Scientist: How does a binder grip a patch that is mostly acidic, with a little hydrophobic surface among the charges? That is the problem posed by this DUF3240 domain-containing protein from Helicobacter.

Target sequence: MLALEIYIDICLKDALIDYLFEKGFDDFFYVECYKYAASSLLLSQKEQVSGRKDYAKFKLFLSDETALSLAQALKNQFASKEIKLFCSQTHEL

Starting minibinder, 92 residues: SQEARVELVQLFYPVFYRVAGELGGDEERISRLRNALWGIILALKGLPTVEEQLAYIHRQARRARDPAIRELAEGMAEALREFAAAQAARNQ

Structure prediction before any mutation:
């Protein structure tokens, strides 16, 4: 089983939830967070001053095959956007 | 089945986009509409029959204070009825 973690620009939060639901993924955890980054990665004037960007984090627990398939689909769907995907091996107690 | 559930959810999204388009960019109403959509999708997961699912959706329409949420729920009910009829025809 994999824990799939998705970090995405906050302005894409609703689009990601819609995408997940349309693909049959309706069981996930969600939080809002900040990403601290070098100023060259920050596009808005406000973000360049604060040194941080508003992000959303999603976490899904899926079978290995399903998690990797979803990760590839997300990379394709959001290819032109700031999205980061991470997987780790896990199990539920 | 999971494939049937995915097909049904895909029929709900055109209803959502049509009703949301009528709101003229009112982001708060669109946000409430999207939350109602998501809430209905999740609730239907726990309802085994089309009759129970339709009853739930109609209750959401009756309880809604925002006319847009009533329109969404009514459109989702119509999509569900059409989906169920198509599924019945395929099984014959």
């Amino acid at each position: 089983m994999l824990a799939l973690e998705i970090y995405i620009d906050i302005c894409l939060k609703d689009a990601l939830i819609d995408y997940l639901f349309e693909k049959g993924f309706d069981d996930f955890f969600y939080v809002e967070c900040y990403k601290y980054a070098a100023s060259s990665l920050l596009l808005s004037q406000k973000e360049q001053v604060s040194g941080r960007k508003d992000y959303a984090k999603f976490k899904l627990f899926l079978s290995d095959e399903t998690a990797l398939s979803l990760a590839q689909a997300l990379k394709n769907q959001f290819a032109s956007k700031e999205i980061k995907l991470f997987c780790s091996q896990t199990h539920e107690l | 089945s999971q494939e049937a559930r995915v097909e049904l959810v895909q029929l709900f999204y055109p209803v959502f986009y049509r009703v949301a388009g009528e709101l003229g960019g009112d982001e708060e109403r669109i946000s409430r509409l999207r939350n109602a959509l998501w809430g209905i999708i999740l609730a239907l997961k726990g309802l085994p029959t089309v009759e129970e699912q339709l009853a739930y959706i109609h209750r959401q329409a009756r309880r809604a204070r925002d006319p847009a949420i009533r329109e969404l729920a009514e459109g989702m009910a119509e999509a569900l009825r059409e989906f169920a009829a198509a599924q019945a025809a395929r099984n014959q």

Colleague: Structures and binding effects here are all computed, not measured. The target presents helical D14, I17, D18, F21, E22 and K23, plus loop residues G24 and D26. From the binder's first helix, Q2, Q10 and Y13 hydrogen-bond to G24, E22 and D18 respectively, and R5 pairs with D26. Its second helix contributes R34, W38, I41, L42 and K45.

Scientist: With that design as the baseline, how does L to F at binder position 42 compare?

Colleague: It is predicted to underperform badly. L42 rests against the target's F21 and D26, whereas the variant has no reliable placement. The ring may be too bulky there.

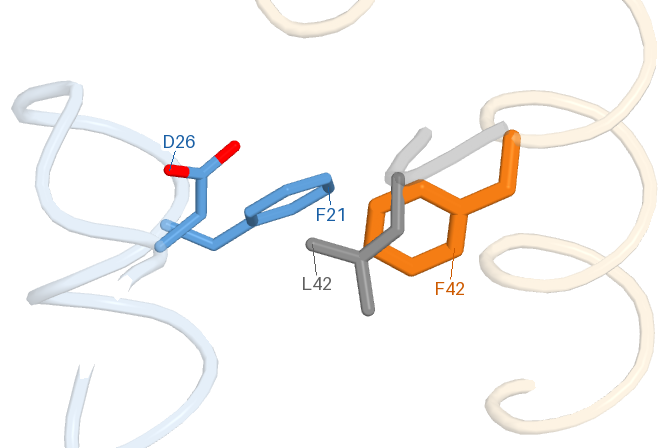
L to F at position 42 beside target F21 and D26, with the old side chain gray, the new orange and target residues blue. Here and below, any dashes link polar atoms that lie close in one sampled model; only those that persist from model to model count as bonds in the text.

Scientist: Is the interaction reinforced by Q to H at position 2 with K to L at 45?

Colleague: No, it is predicted to be greatly undermined. H2 only grazes G24, losing the backbone hydrogen bond. L45 still touches D26 but cannot keep lysine's salt bridge. Either loss could be responsible.

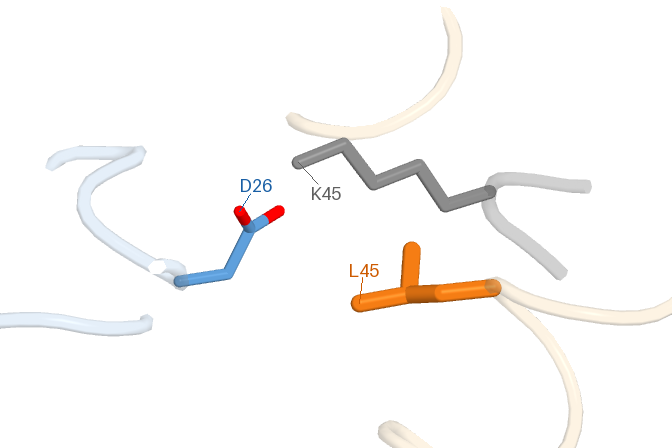
K to L at position 45, with target D26.

Scientist: What's the verdict on W to R at position 38?

Colleague: Favorable, with stronger predicted binding. Tryptophan lies against the target's D14, I17 and F21 and hydrogen-bonds to D18. Arginine keeps the I17 and F21 contacts, forms salt bridges with D14 and D18, and hydrogen-bonds to D14's backbone. The binder's Y13 also gains contact with F21. A long chain with a positive tip seems to suit this mixed surface. This variant becomes the baseline.

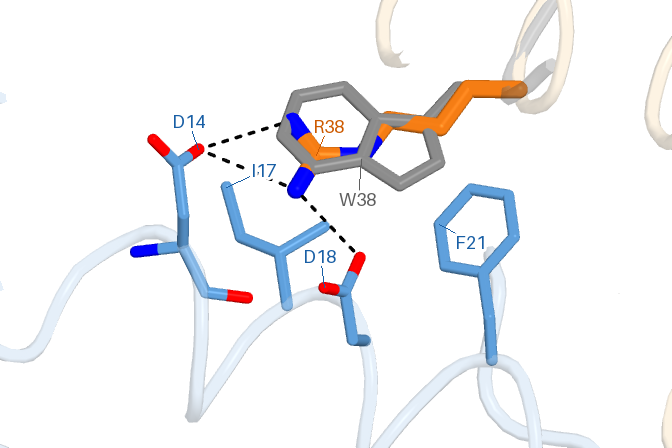
W to R at position 38, with target D14, I17, D18 and F21.

Scientist: How does Q to R at position 2 with Y to R at 17 compare?

Colleague: It probably matches the baseline, which stays. R2 preserves the bond to G24's backbone. Y17 only brushes the target's D18 and E22, while R17 forms a salt bridge with E22. Extra charge pairing brings no evident gain here.

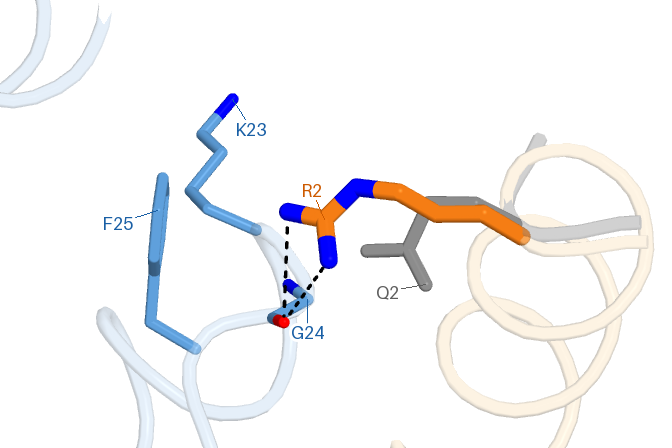
Q to R at position 2, with target K23, G24 and F25.

Scientist: Does Q to L at position 2 with R to F at 34 strengthen the interaction?

Colleague: No, predicted binding is far weaker, with no dependable arrangement of the complex. Leucine cannot make Q2's side-chain hydrogen bond, and phenylalanine cannot replace R34's salt bridges to the target's D14 and D18. Their effects cannot be separated.

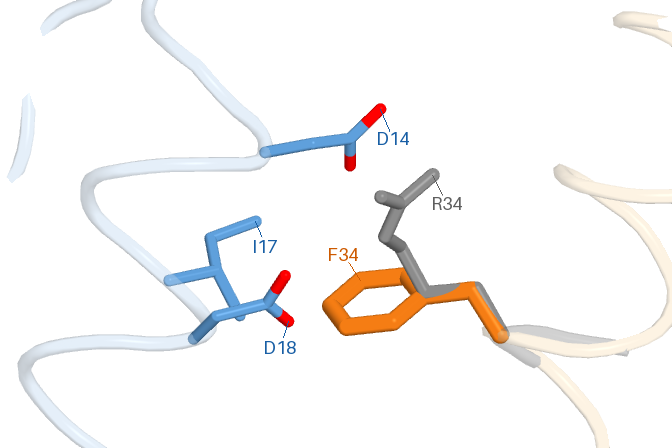
R to F at position 34, overlaid on the earlier design's pose, with target D14, I17 and D18.

Scientist: What's the verdict on L to I at position 42?

Colleague: Indifferent, with no real change in predicted binding. Isoleucine meets the target's F21 and D26 as leucine does, so different branching at the same size appears tolerated. L42 stays.

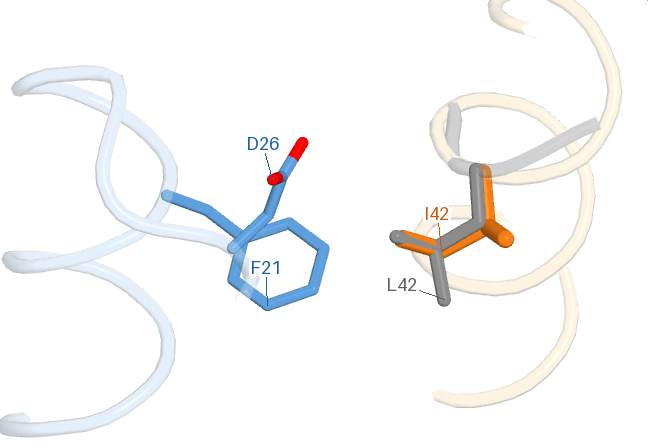
L to I at position 42, with target F21 and D26.

Scientist: And how does L to M at position 42 compare?

Colleague: It is also expected to match the baseline. Methionine keeps the same target partners, and the binder's Y17 gains a hydrogen bond to E22. A flexible nonpolar chain apparently fits too, but it is not carried forward.

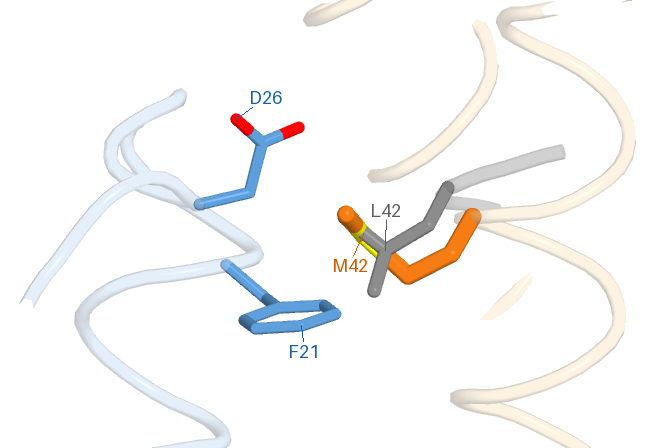
L to M at position 42, with target F21 and D26.

Scientist: Is binding reinforced by Y to W at position 13 with K to R at 45?

Colleague: No, it is predicted to suffer greatly. W13 still touches the target's D18 and E22 but loses tyrosine's hydrogen bond to D18 and its contact with F21. R45 keeps the D26 salt bridge. Elsewhere, Q2's bond to G24 and R34's bridge to D14 disappear. The larger ring may shift the binder, though neither substitution is isolated.

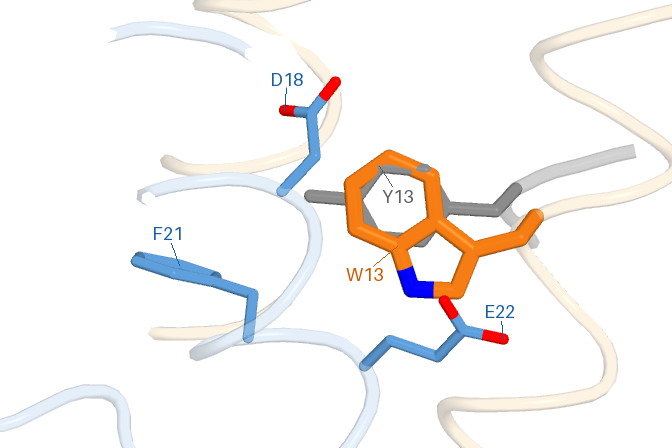
Y to W at position 13, with target D18, F21 and E22.

Scientist: What's the verdict on R to K at position 34?

Colleague: Unfavorable, with far weaker predicted binding. Arginine bridges the target's D14 and D18, while the lysine variant cannot be placed with confidence. Charge alone seems insufficient; arginine's reach and broad, hydrogen-bonding guanidinium group may matter.

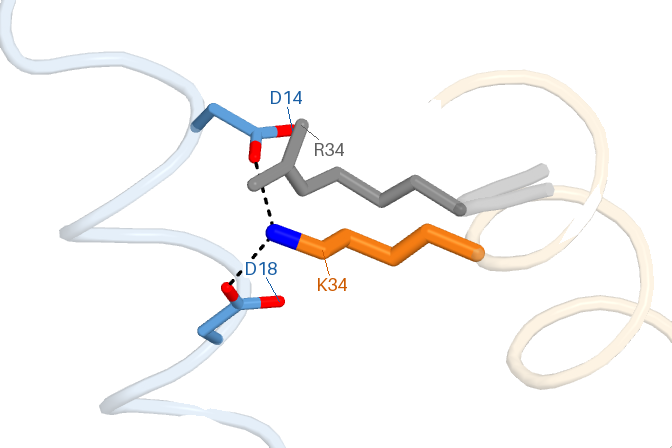
R to K at position 34, with target D14 and D18.

Scientist: How does V to A at position 9 with L to K at 42 compare?

Colleague: It is predicted to fall far below the baseline. V9 skims the target's F21 and E22, whereas A9 sits against E22. K42 keeps leucine's contacts and adds a salt bridge and backbone hydrogen bond to D26. However, Q2 and Q10 lose their bonds to the target's backbone, so the local gains may come at the expense of overall fit.

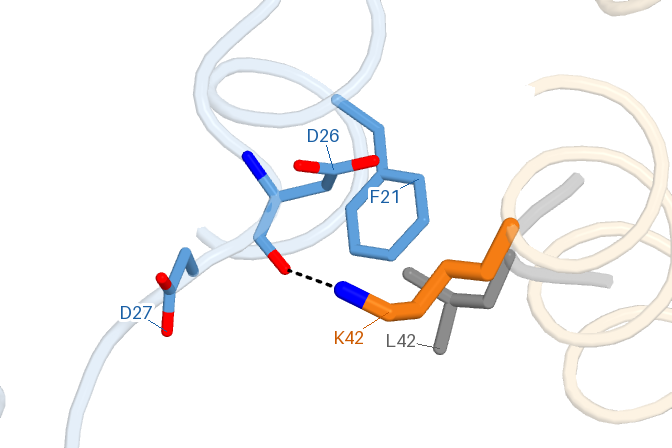
L to K at position 42, with target F21, D26 and D27.

Scientist: Does Q to R at position 10 with I to L at 41 reinforce the interaction?

Colleague: No, it is expected to be much weaker. Q10 hydrogen-bonds to the backbone of the target's E22, but R10 finds no lasting partner. L41 touches F21 as isoleucine does, and the binder's V9 and Y17 gain contacts with E22. The lost bond is a plausible cause, but the leucine could contribute.

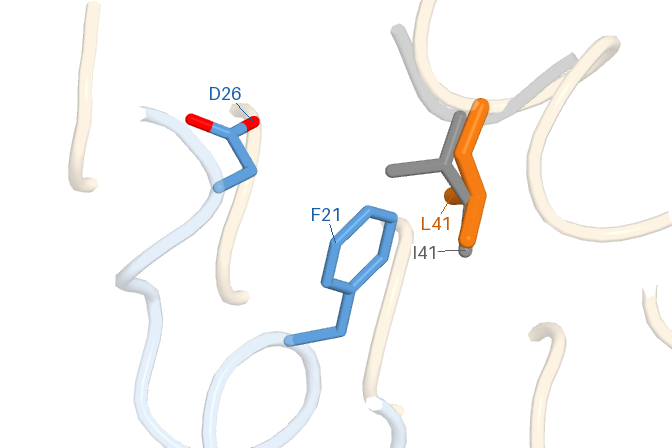
I to L at position 41, with target F21 and D26.

Scientist: What's the verdict on Q to S at position 2 with R to I at 34?

Colleague: Strongly unfavorable in the prediction, with no trustworthy bound arrangement. Serine may be too short to reach the target's G24, and isoleucine offers no charge to D14 and D18. The lysine result makes position 34 a suspect, without clearing position 2.

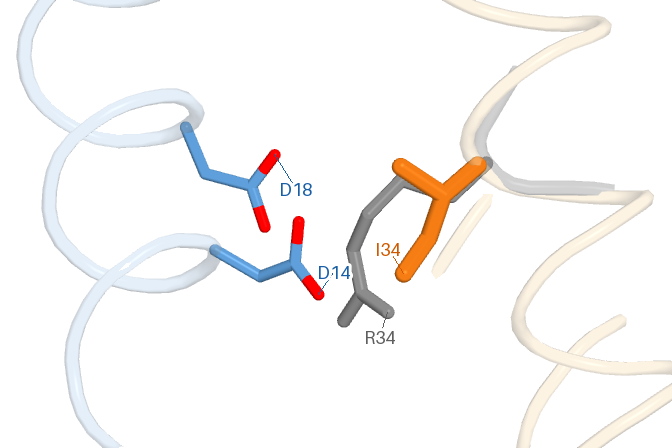
R to I at position 34, overlaid on the earlier design's pose, with target D14 and D18.

Scientist: How does R to E at position 38 compare?

Colleague: It is predicted to do far worse, and its placement is uncertain. Glutamate would put negative charge where arginine pairs with the target's D14 and D18, presumably turning attraction into repulsion.

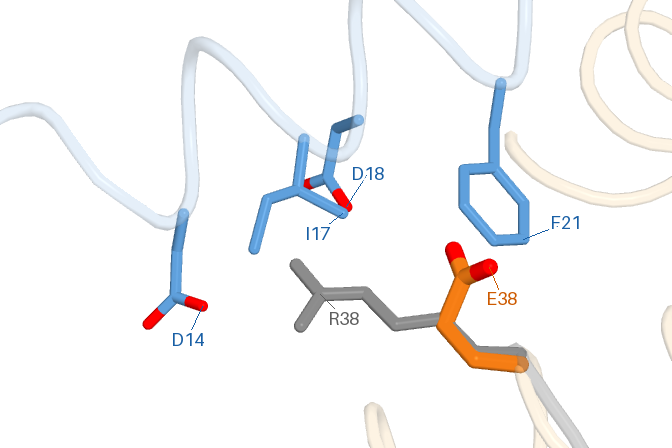
R to E at position 38, overlaid on the earlier design's pose, with target D14, I17, D18 and F21.

Scientist: Is the interaction reinforced by V to R at position 9?

Colleague: No, it is likely left as is. Unlike the marginal valine, arginine hydrogen-bonds to the backbone of the target's F21 and pairs with D26. But the binder's Q10 and Y13 lose their hydrogen bonds to E22 and D18. Gains and losses may cancel, and V9 stays.

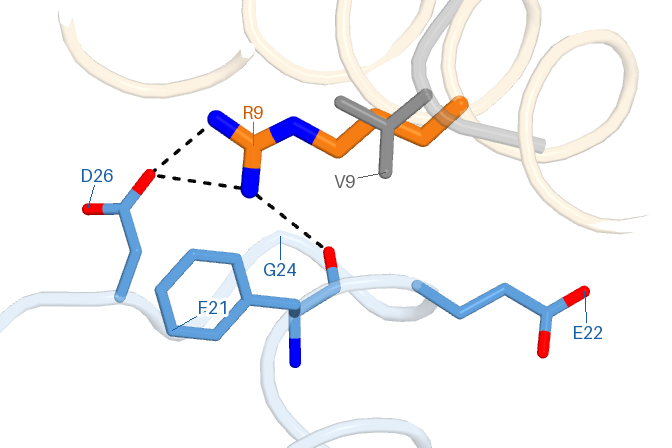
V to R at position 9, with target F21, E22, G24 and D26.

Scientist: What's the verdict on P to A at position 14 with A to E at 85?

Colleague: Favorable, with binding predicted to strengthen. Neither position, in the binder's first and fourth helices, holds a persistent target contact before or after, though Y17 gains a hydrogen bond to E22. The contacts leave the gain largely unexplained. Removing proline may steady the first helix, but neither substitution can take the credit alone. Both enter the baseline.

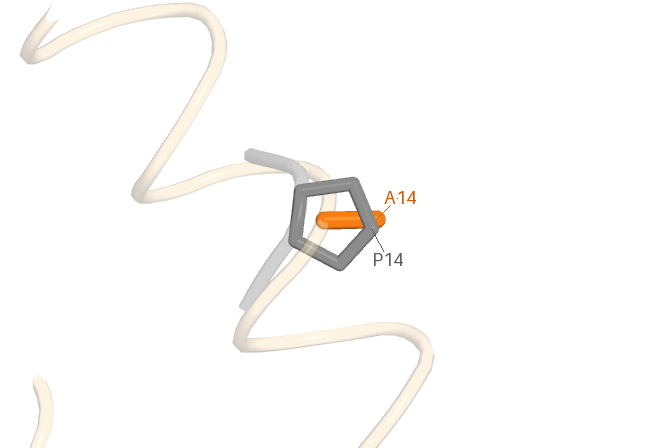
P to A at position 14, with no target residue close enough to draw.

Scientist: How does R to K at position 34 with L to Y at 42 compare?

Colleague: It is expected to underperform by a wide margin. Here K34 does retain the salt bridges to the target's D14 and D18, while Y42 loses F21 and scarcely reaches D26. Both substitutions are suspect, given the separate predictions for lysine at 34 and a ring at 42.

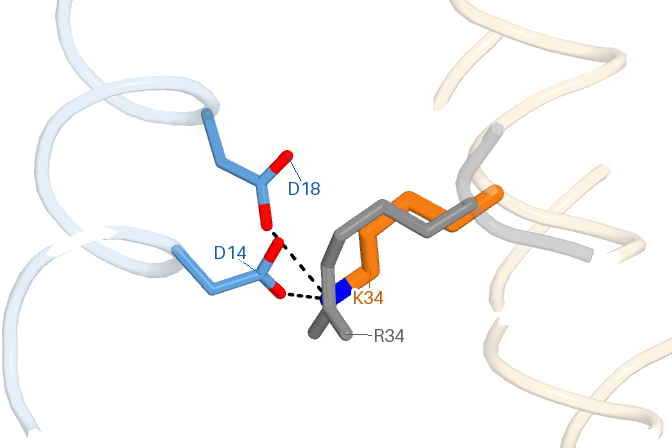
R to K at position 34, with target D14 and D18.

Scientist: Does R to P at position 38 reinforce the interaction?

Colleague: No, predicted binding drops sharply, and no convincing complex emerges. Proline lacks arginine's charge for the target's D14 and D18 and its reach toward I17 and F21. It may also distort the binder's second helix.

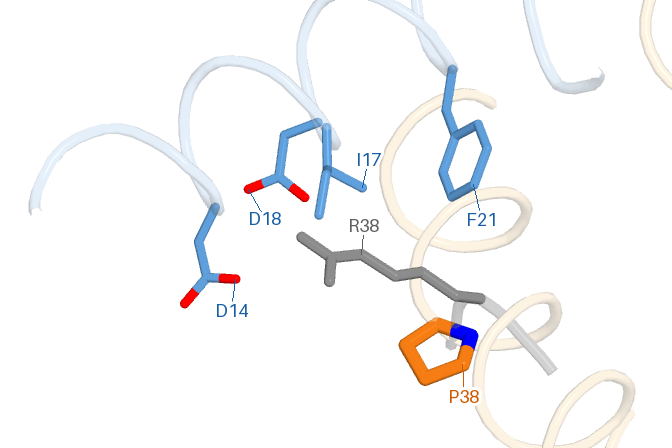
R to P at position 38, overlaid on the earlier design's pose, with target D14, I17, D18 and F21.

Scientist: Which design is best overall?

Colleague: The one carrying W to R at position 38, P to A at 14 and A to E at 85. Its modelled interface is confident, and its predicted binding is far better than the start's.

Final sequence: SQEARVELVQLFYAVFYRVAGELGGDEERISRLRNALRGIILALKGLPTVEEQLAYIHRQARRARDPAIRELAEGMAEALREFAEAQAARNQ

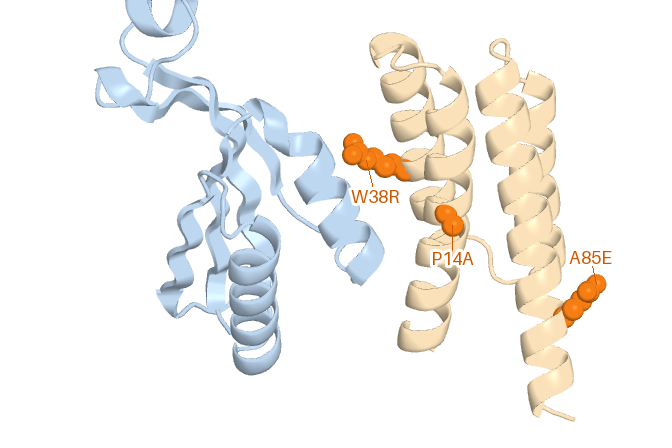
The final complex, with the target pale blue, the binder pale orange and side chains differing from the start as orange spheres.

Scientist: So what does this target want from a binder?

Colleague: The predictions favor arginines at binder positions 34 and 38 against the target's D14 and D18, with R38 also covering I17 and F21. Beside F21, they favor retaining I41 and a medium-sized nonpolar chain at 42, whether leucine, isoleucine or methionine. R5 and K45 supply positive charge for D26, while Q2, Q10, Y13 and Y17 provide hydrogen bonds, though these positions' individual importance is unresolved.

They argue against replacing R34, even with lysine, against glutamate or proline at 38, and against aromatic rings at 42. Extra salt bridges show no predicted benefit where existing hydrogen bonds are lost.